# Antibody Fv design against 50S ribosomal protein L5

Target, 50S ribosomal protein L5: MTMSQQVAQIKKQEIRALWESNVNLKPRLDKVVVNLSVGQAGETLQKAASVLEEMCGQKPSLVSAKKSIKEFNIRKGEKIAAVVTLRGDKAVEFIKRAMVEHDFKILRRSFDNAGNVSWGVKEHINIPGMKYNPDIGIFGFEITCKIVRPGQRVRVRKIRPSRIAKTQYVTKQEAILFMEDTFKAEVVDVIEVNLY

Starting Fv, with heavy chain (HC) and light chain (LC) each numbered sequentially: VH: EVQLVESGGNLVQPGGSLRLSCEVSGFTFRRLRMSWVRQAPGQGLEWLSIIRNDGTTYYAESVKDRFTISRPDSKNTLYLQMNSLRAEDTGTYFCARGSKDIPWVMAVWGQGTTVTVSS VL: DIQMTQSPSSLSASVGDRVTITCQASQDILVLLNWYQQKPGKAPKLLIYGASSLHTGVSSKFSGSGSGTHFTLTISSLQPEDIATYYCQQYYGPEWSFGGGTKVEIK

Predicted starting complex, target first:
Amino acid sequence: MTMSQQVAQIKKQEIRALWESNVNLKPRLDKVVVNLSVGQAGETLQKAASVLEEMCGQKPSLVSAKKSIKEFNIRKGEKIAAVVTLRGDKAVEFIKRAMVEHDFKILRRSFDNAGNVSWGVKEHINIPGMKYNPDIGIFGFEITCKIVRPGQRVRVRKIRPSRIAKTQYVTKQEAILFMEDTFKAEVVDVIEVNLY
Amino acid sequence: EVQLVESGGNLVQPGGSLRLSCEVSGFTFRRLRMSWVRQAPGQGLEWLSIIRNDGTTYYAESVKDRFTISRPDSKNTLYLQMNSLRAEDTGTYFCARGSKDIPWVMAVWGQGTTVTVSS
Amino acid sequence: DIQMTQSPSSLSASVGDRVTITCQASQDILVLLNWYQQKPGKAPKLLIYGASSLHTGVSSKFSGSGSGTHFTLTISSLQPEDIATYYCQQYYGPEWSFGGGTKVEIK
Repeated sequence: MTMSQQVAQIKKQEIRALWESNVNLKPRLDKVVVNLSVGQAGETLQKAASVLEEMCGQKPSLVSAKKSIKEFNIRKGEKIAAVVTLRGDKAVEFIKRAMVEHDFKILRRSFDNAGNVSWGVKEHINIPGMKYNPDIGIFGFEITCKIVRPGQRVRVRKIRPSRIAKTQYVTKQEAILFMEDTFKAEVVDVIEVNLY
Repeated sequence: EVQLVESGGNLVQPGGSLRLSCEVSGFTFRRLRMSWVRQAPGQGLEWLSIIRNDGTTYYAESVKDRFTISRPDSKNTLYLQMNSLRAEDTGTYFCARGSKDIPWVMAVWGQGTTVTVSS
Repeated sequence: DIQMTQSPSSLSASVGDRVTITCQASQDILVLLNWYQQKPGKAPKLLIYGASSLHTGVSSKFSGSGSGTHFTLTISSLQPEDIATYYCQQYYGPEWSFGGGTKVEIK
């Protein structure tokens, strides 16, 4: 274990100790949004919706384009995507399956500073439990996890209150640690591909 | 119909090196996960390594840093480069692949090639 | 680093018997477990994937069940052609692993 890795482990242990000292600071998984954008209405969107329903165990919502986009031949109001929002145990179990497909790797840059992490899956058939159906085809989709704190207000410092903003957001470091501890994620800076 | 044929098994001295090949015949539009699995004489199956469709590789701890799995894009051949061979590496080596319908399992297996490491 | 423990390591049963083999994972692996049959001198053959799904072309006398950490393979009526060693294999982690195997013989 390198010196840099030792420092990172100490920092993670400090965050865990903070969570243990105050349960209201410990993050939880709020929701998982699974978005399958097709960019067109009709039979293709219906097939995409059926895949998403089978994969997630919940009926998706169809999402309309909010404005016309000439470059993609999309008209305002056209249904162009299917979305499922998963909560509770369904959300946790879906992420566990998705981590298997992704070999438990998440890019560090996929995390934001507000408790969100997103990544794409190129082929739905690689999610454990899904099968290839030639009549439906293959779809890619995006997964977004929202990680939150149990809703305690951050108190402003009494000495300099005008500079202290309230924040209830989970930090990037906390979100990374949460995904590592809960889902066995390995957060990396690059994904190396063996070309030979 | 997809077939896998291993080759390159041989008698080798401890500390030596050997490269196994697994040729894939039959037509396929997509690369699938492929694995190497070995079986010592009279023993159970031991998973060794996997290469995914995107080229990502994983290894069992017992062979990490000694064995290298590879699958060049220009060939229908999976390789296992084995270095620093030990007597406990003796066994039959299988390659295995997922099927189109269930790409995350070892649905298709080769017949195996035998490696013997002894003085 | 997921360890798979099979039991029994071997068993002997009569033709027509119902045979049950168990497999235990060192951690929760959902239903991400496969069963393989290996006859003497042959390559392994996939029987069941995803804990309970029968692979194409496999006899329905084989069935699988379980989730989490405890899994079973059942042979409803043992026949001489079922003499083999049976392995479970997890595919939950990035590093896969087999159980130690269960050798099935006829009395």

All structures are computed models, and every binding outcome is a prediction drawn from them rather than a measurement.

## 1. HC Arg30 to Gly

HC Arg30, in CDR-H1, had no assignable contacts because the starting Fv could not be docked reliably. With Gly there, the mutant performed about the same in silico and was not kept. Its placement was equally uncertain, so removing this long cationic side chain revealed little about the position.

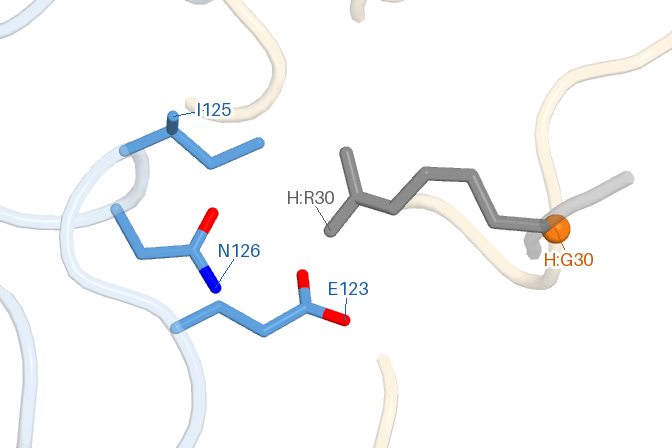
HC Arg30 to Gly with target Glu123, Ile125 and Asn126, showing the old side chain in gray, the new one in orange and target residues in blue. Dashes in these pictures mark polar contacts in a single prediction; the text follows the consensus of the predictions, so the two can differ.

## 2. HC Asp54 to Ser

HC Asp54 lay in CDR-H2 of the starting Fv, its partners likewise unknown. The Ser mutant outperformed the start by a wide margin in silico and became the current lead. The Fv now took a defined position, with Ser54 grazing target Asp103, Val193 and Asn194. Such light contact suggested that the benefit came from removing a negative charge near target Asp103.

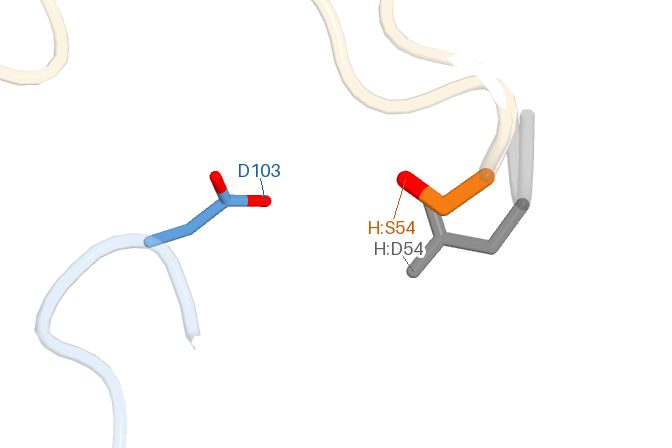
HC Asp54 to Ser with target Asp103.

## 3. HC Gly55 to Ala

HC Gly55, also in CDR-H2, brushed target Asn194. The modelled interface deteriorated sharply with Ala, and Gly was retained. The Fv shifted, leaving Ala55 without a lasting partner. HC Tyr58 came off target Asp103, HC Trp104 came off target Pro128, and LC Gln27 lost its hydrogen bond to target Lys184. The loop may have needed a backbone conformation that suits only glycine, or lacked room for a methyl group.

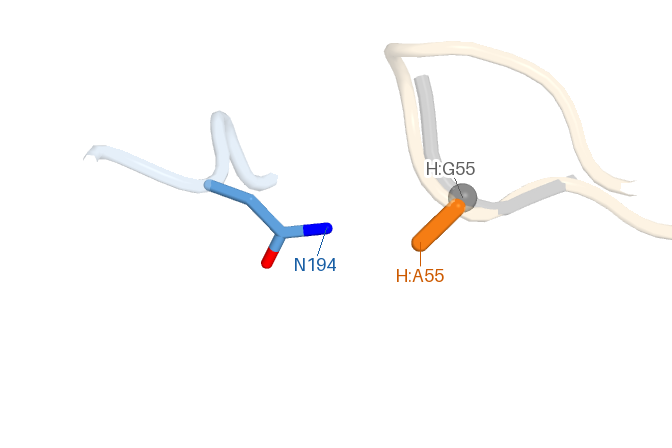
HC Gly55 to Ala with target Asn194, the old binder laid onto the new pose.

## 4. HC Arg33 to Asn, Ser54 to Asp and Tyr58 to Phe

HC Arg33 in CDR-H1 lightly touched target Asn126. In CDR-H2, Ser54 skimmed target Asp103, Val193 and Asn194, while Tyr58 rested against Asp103. Together, the substitutions were expected to reduce affinity greatly and were dropped. The model no longer settled on a binding position. Restoring Asp54 was a plausible cause, given mutant 2, but its effect could not be separated from losing the Arg33 charge or the Tyr58 hydroxyl.

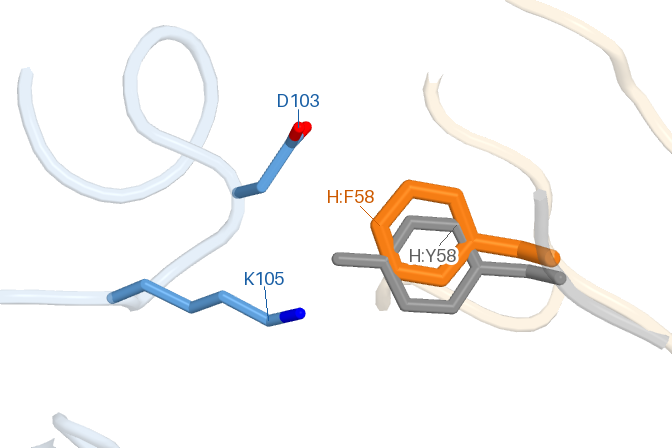
HC Tyr58 to Phe with target Asp103 and Lys105, the mutant laid onto the earlier design's pose.

## 5. HC Asp101 to Glu

HC Asp101, in CDR-H3, made glancing contact with target loop residues Met130, Lys131 and Tyr132. Lengthening it to Glu left predicted affinity essentially unchanged, so Asp stayed. Glu101 touched the same residues just as lightly, apparently gaining nothing from its extra reach.

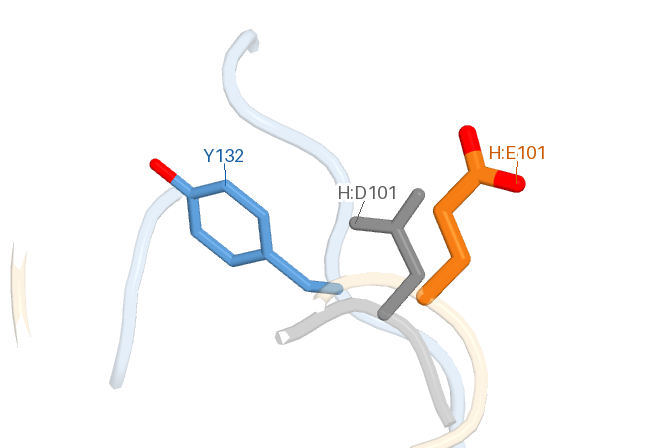
HC Asp101 to Glu with target Tyr132.

## 6. HC Lys100 to Glu

HC Lys100, in CDR-H3, lay against target Tyr132. The charge reversal improved the modelled interface greatly, and this mutant became the current lead.

Glu100 itself only grazed Tyr132, but neighboring HC Asp101 formed a salt bridge with target Lys131. HC Tyr58 also gained a hydrogen bond to target Asp103, while HC Trp104 lost its packing against target Pro128. A more negative CDR-H3 probably suited the approach to Lys131, which the original lysine could have repelled.

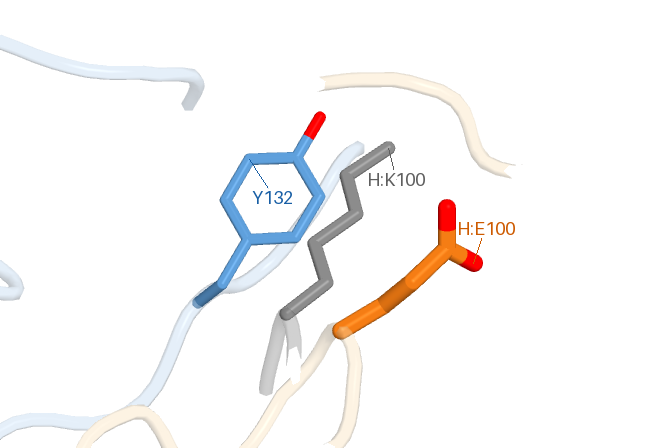
HC Lys100 to Glu with target Tyr132.

## 7. HC Arg33 to Leu, Arg52 to Lys and Thr56 to Asp

HC Arg33 was in marginal contact with target Asn126. In CDR-H2, Arg52 formed a salt bridge with target Asp103, and Thr56 had no regular partner. This mutant underperformed the current lead in silico and was set aside.

Lys52 preserved the salt bridge and Leu33 made no persistent contact, but Asp56 brought a like charge close to Asp103. LC Tyr49 gained packing and a hydrogen bond with target Lys131, while HC Asp101 lost its salt bridge there. HC Trp104 lost its packing against target Glu101 and its hydrogen bond to the target Asn126 backbone. Repulsion at Asp56 would echo the Asp54 result, although no substitution was isolated.

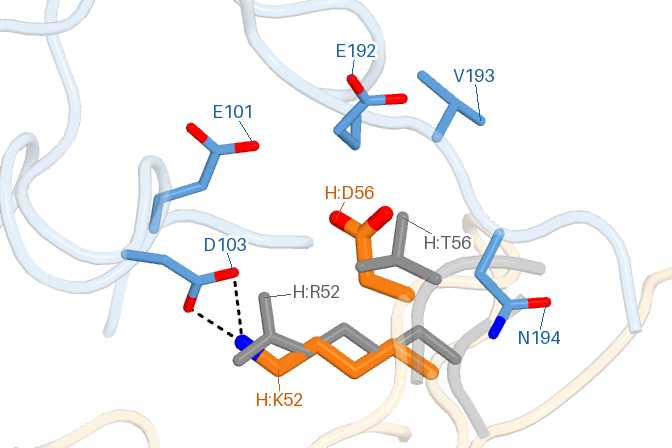
HC Thr56 to Asp and Arg52 to Lys with target Glu101, Asp103, Glu192, Val193 and Asn194.

## 8. HC Arg52 to Lys, Ile102 to Ser and Trp104 to Tyr

HC Arg52 was paired with target Asp103. In CDR-H3, Ile102 brushed target Lys131, while Trp104 leaned on target Glu101 and Asn126 and hydrogen-bonded to the latter's backbone. The combination was expected to enhance affinity, and all three substitutions passed into the current lead.

Lys52 held the salt bridge, and Ser102 had no stable contact. Tyr104 kept the backbone hydrogen bond and nestled against target Val100, Asn126 and Pro128, with HC Pro103 also settling onto Asn126. As in mutant 7, target Lys131 lost its salt bridge to HC Asp101 and gained packing and a hydrogen bond with LC Tyr49. The smaller aromatic ring may have fitted the nonpolar Val100 and Pro128 surface better, but the credit belonged to the set.

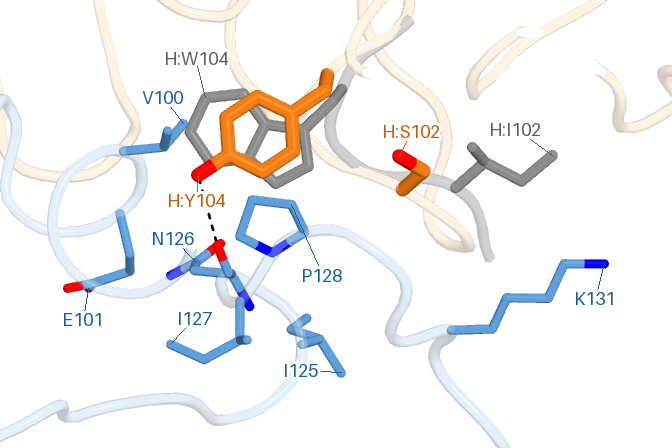
HC Trp104 to Tyr and Ile102 to Ser with target Val100, Glu101, Asn126, Pro128 and Lys131 among the residues drawn.

## 9. HC Thr57 to Leu

HC Thr57, in CDR-H2, made no consistent contact with the target. The Leu mutant was level with the current lead in silico and was not adopted. Leu57 reached target Asn194, but a hydrocarbon side chain against a polar loop residue probably offered little.

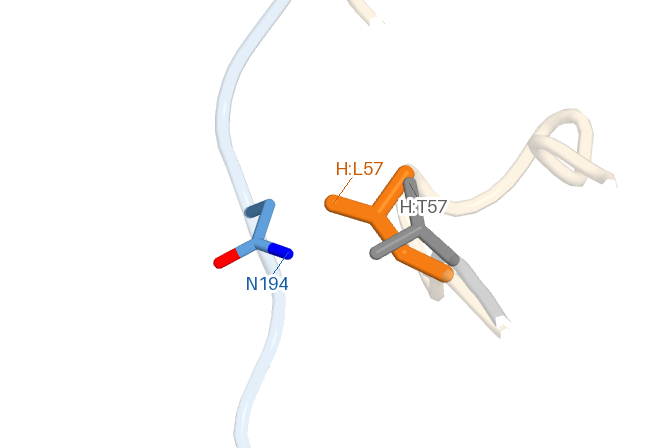
HC Thr57 to Leu with target Asn194.

## 10. LC His55 to Gln

LC His55, in CDR-L2, did not engage the target. Replacing it with Gln made no appreciable difference to the modelled interface, and His remained. Gln55 also had no partner, as expected for a position outside the binding surface.

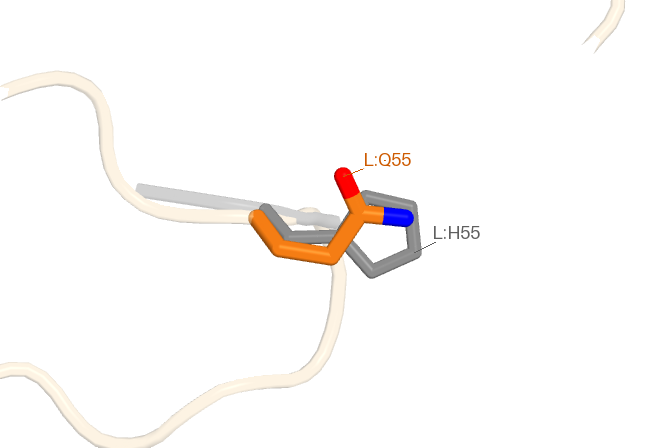
LC His55 to Gln, with no target residue close enough to be drawn.

## 11. LC Leu30 to Phe

LC Leu30, in CDR-L1, packed against Lys96 on a target helix. Phe was expected to reduce affinity, so Leu was kept. The ring lay against target Glu93 and Arg97 instead. HC Phe29 gained contact with target Tyr132, but HC Pro103 came away from target Asn126. The bulkier residue may have nudged the Fv out of its better fit.

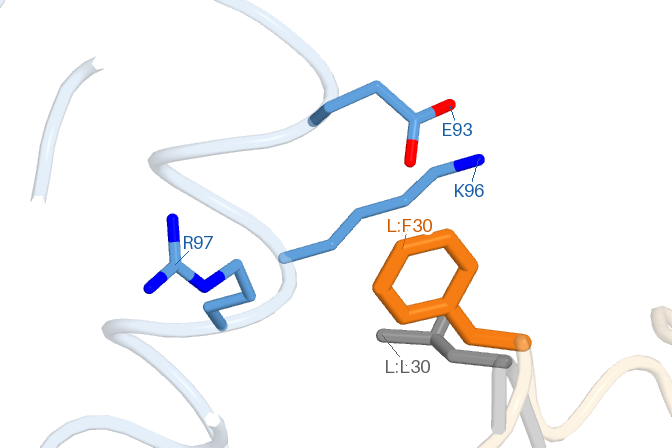
LC Leu30 to Phe with target Glu93, Lys96 and Arg97.

## 12. HC Thr57 to Leu, HC Tyr58 to Asn and LC Ser52 to Thr

HC Tyr58 both packed against and hydrogen-bonded to target Asp103, whereas HC Thr57 and LC Ser52, in CDR-L2, had no steady partners. The mutant matched the current lead in silico without replacing it.

Asn58 kept the hydrogen bond but gave up the packing, Leu57 met target Asn194, and LC Thr52 stayed free. New hydrogen bonds joined HC Arg33 to target Asn126, and the HC Gly55 backbone to that of target Asn194. Either the ring at 58 was dispensable or these gains offset its loss.

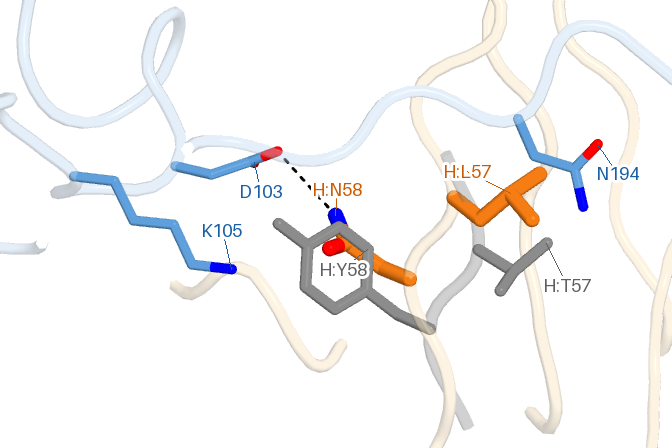
HC Tyr58 to Asn and Thr57 to Leu with target Asp103, Lys105 and Asn194.

## 13. HC Thr57 to Leu, LC Ser52 to Thr and LC His55 to Gln

None of these original residues had a lasting contact with the target. Predicted affinity held roughly steady, and the current lead stood. HC Leu57 again lay on target Asn194, HC Ser70 picked up target Tyr196, and both new LC residues remained unengaged. The added contacts seemed too peripheral to matter.

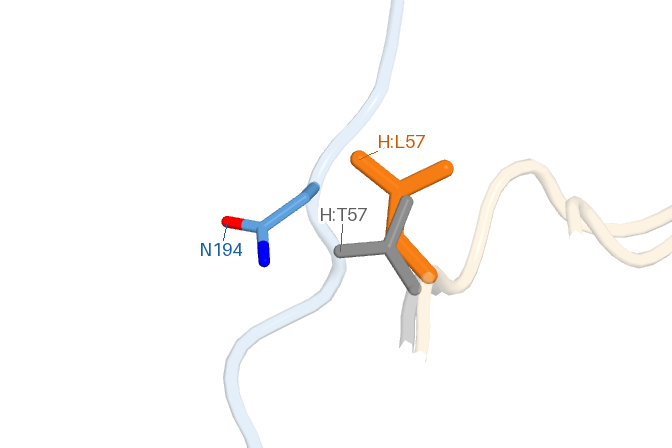
HC Thr57 to Leu with target Asn194.

## 14. LC Ser52 to Thr

LC Ser52 had no partner on the target. With Thr as the only substitution, the modelled interface neither improved nor deteriorated, and Ser was retained. The added methyl group found nothing to touch.

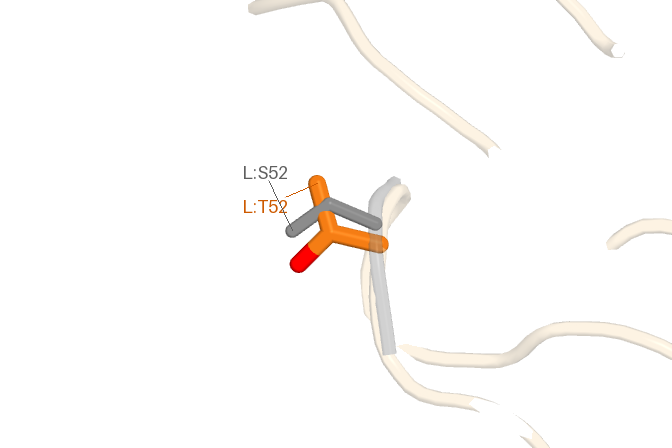
LC Ser52 to Thr, with no target residue near enough to show.

## 15. HC Asn53 to Glu, LC Leu30 to Val and LC Tyr49 to Phe

HC Asn53, in CDR-H2, grazed target Glu123, and LC Leu30 rested on target Lys96. LC Tyr49, a framework residue, packed against and hydrogen-bonded to target Lys131. The modelled interface deteriorated, and none of the substitutions was carried forward.

Glu53 brushed target Asn126, Val30 stayed on Lys96, and Phe49 kept its packing but lacked the hydroxyl for the hydrogen bond. LC Asp28 gained a salt bridge with Lys96, while LC Pro94 left target Asp103. The missing hydroxyl and another acid in CDR-H2 were both plausible costs, though neither was tested alone.

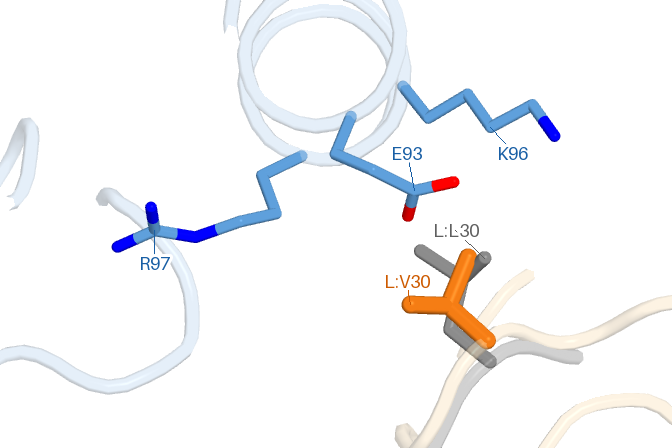
LC Leu30 to Val with target Glu93, Lys96 and Arg97.

## 16. LC Tyr91 to Asp

LC Tyr91, in CDR-L3, made only slight contact with target Val100. The Asp mutant underperformed in silico and was discarded. Asp91 still skimmed Val100, but HC Pro103 and Tyr104 both lost their packing against target Asn126, and the Tyr104 hydrogen bond to its backbone disappeared. The Tyr91 ring probably supported CDR-H3 in a way that a small, charged side chain could not.

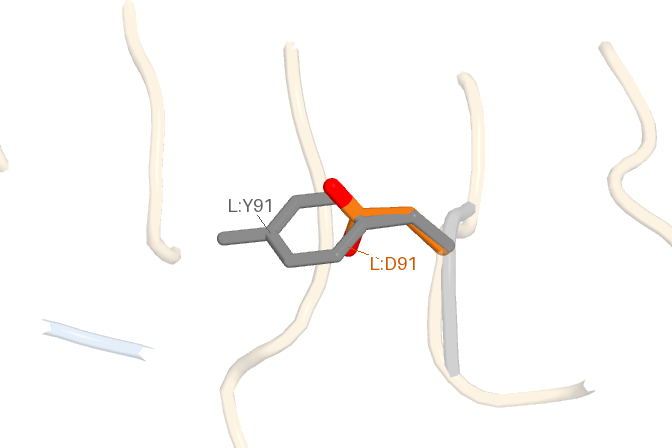
LC Tyr91 to Asp, with no target residue within drawing range.

## The best design and what the target favored

Mutant 8 was the best overall and far outperformed the start in silico, with a confidently modelled interface. It carried HC Arg52 to Lys, Asp54 to Ser, Lys100 to Glu, Ile102 to Ser and Trp104 to Tyr.

Final sequence: VH: EVQLVESGGNLVQPGGSLRLSCEVSGFTFRRLRMSWVRQAPGQGLEWLSIIKNSGTTYYAESVKDRFTISRPDSKNTLYLQMNSLRAEDTGTYFCARGSEDSPYVMAVWGQGTTVTVSS VL: DIQMTQSPSSLSASVGDRVTITCQASQDILVLLNWYQQKPGKAPKLLIYGASSLHTGVSSKFSGSGSGTHFTLTISSLQPEDIATYYCQQYYGPEWSFGGGTKVEIK

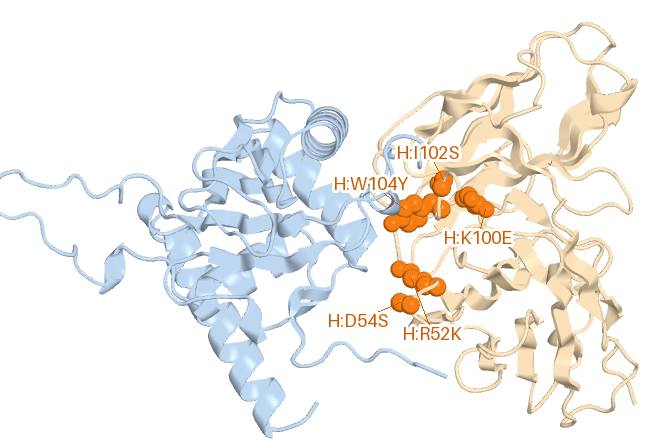
The whole final complex, with the target in pale blue, the binder in pale orange and side chains that differ from the start as orange spheres.

Around target Asp103, the predictions favored a positive charge at HC 52, a hydrogen-bond donor at HC 58, neutral Ser at HC 54 and Gly at HC 55, with LC Pro94 adding packing. Near target Lys131, they favored Glu over Lys at HC 100, and the best design used both the ring and the hydroxyl of LC Tyr49.

The surface formed by target Val100, Phe104, Ile125, Asn126 and Pro128 suited aromatic and aliphatic groups. HC Tyr104 lay on Val100, Asn126 and Pro128 and hydrogen-bonded to the Asn126 backbone. It was joined by HC Pro103 on Asn126, HC Arg30 on Ile125, LC Leu32 on Val100 and Pro128, and LC Tyr92 on Val100 and Phe104. The models also preferred Leu at LC 30, against target Lys96, and Tyr at LC 91, probably as a support.

The predictions argued against Ala at HC 55, Phe at LC 30, Asp at LC 91 and acids in CDR-H2, most clearly at HC 54. The substitutions tried at HC 57, HC 101, LC 52 and LC 55 brought no predicted gain.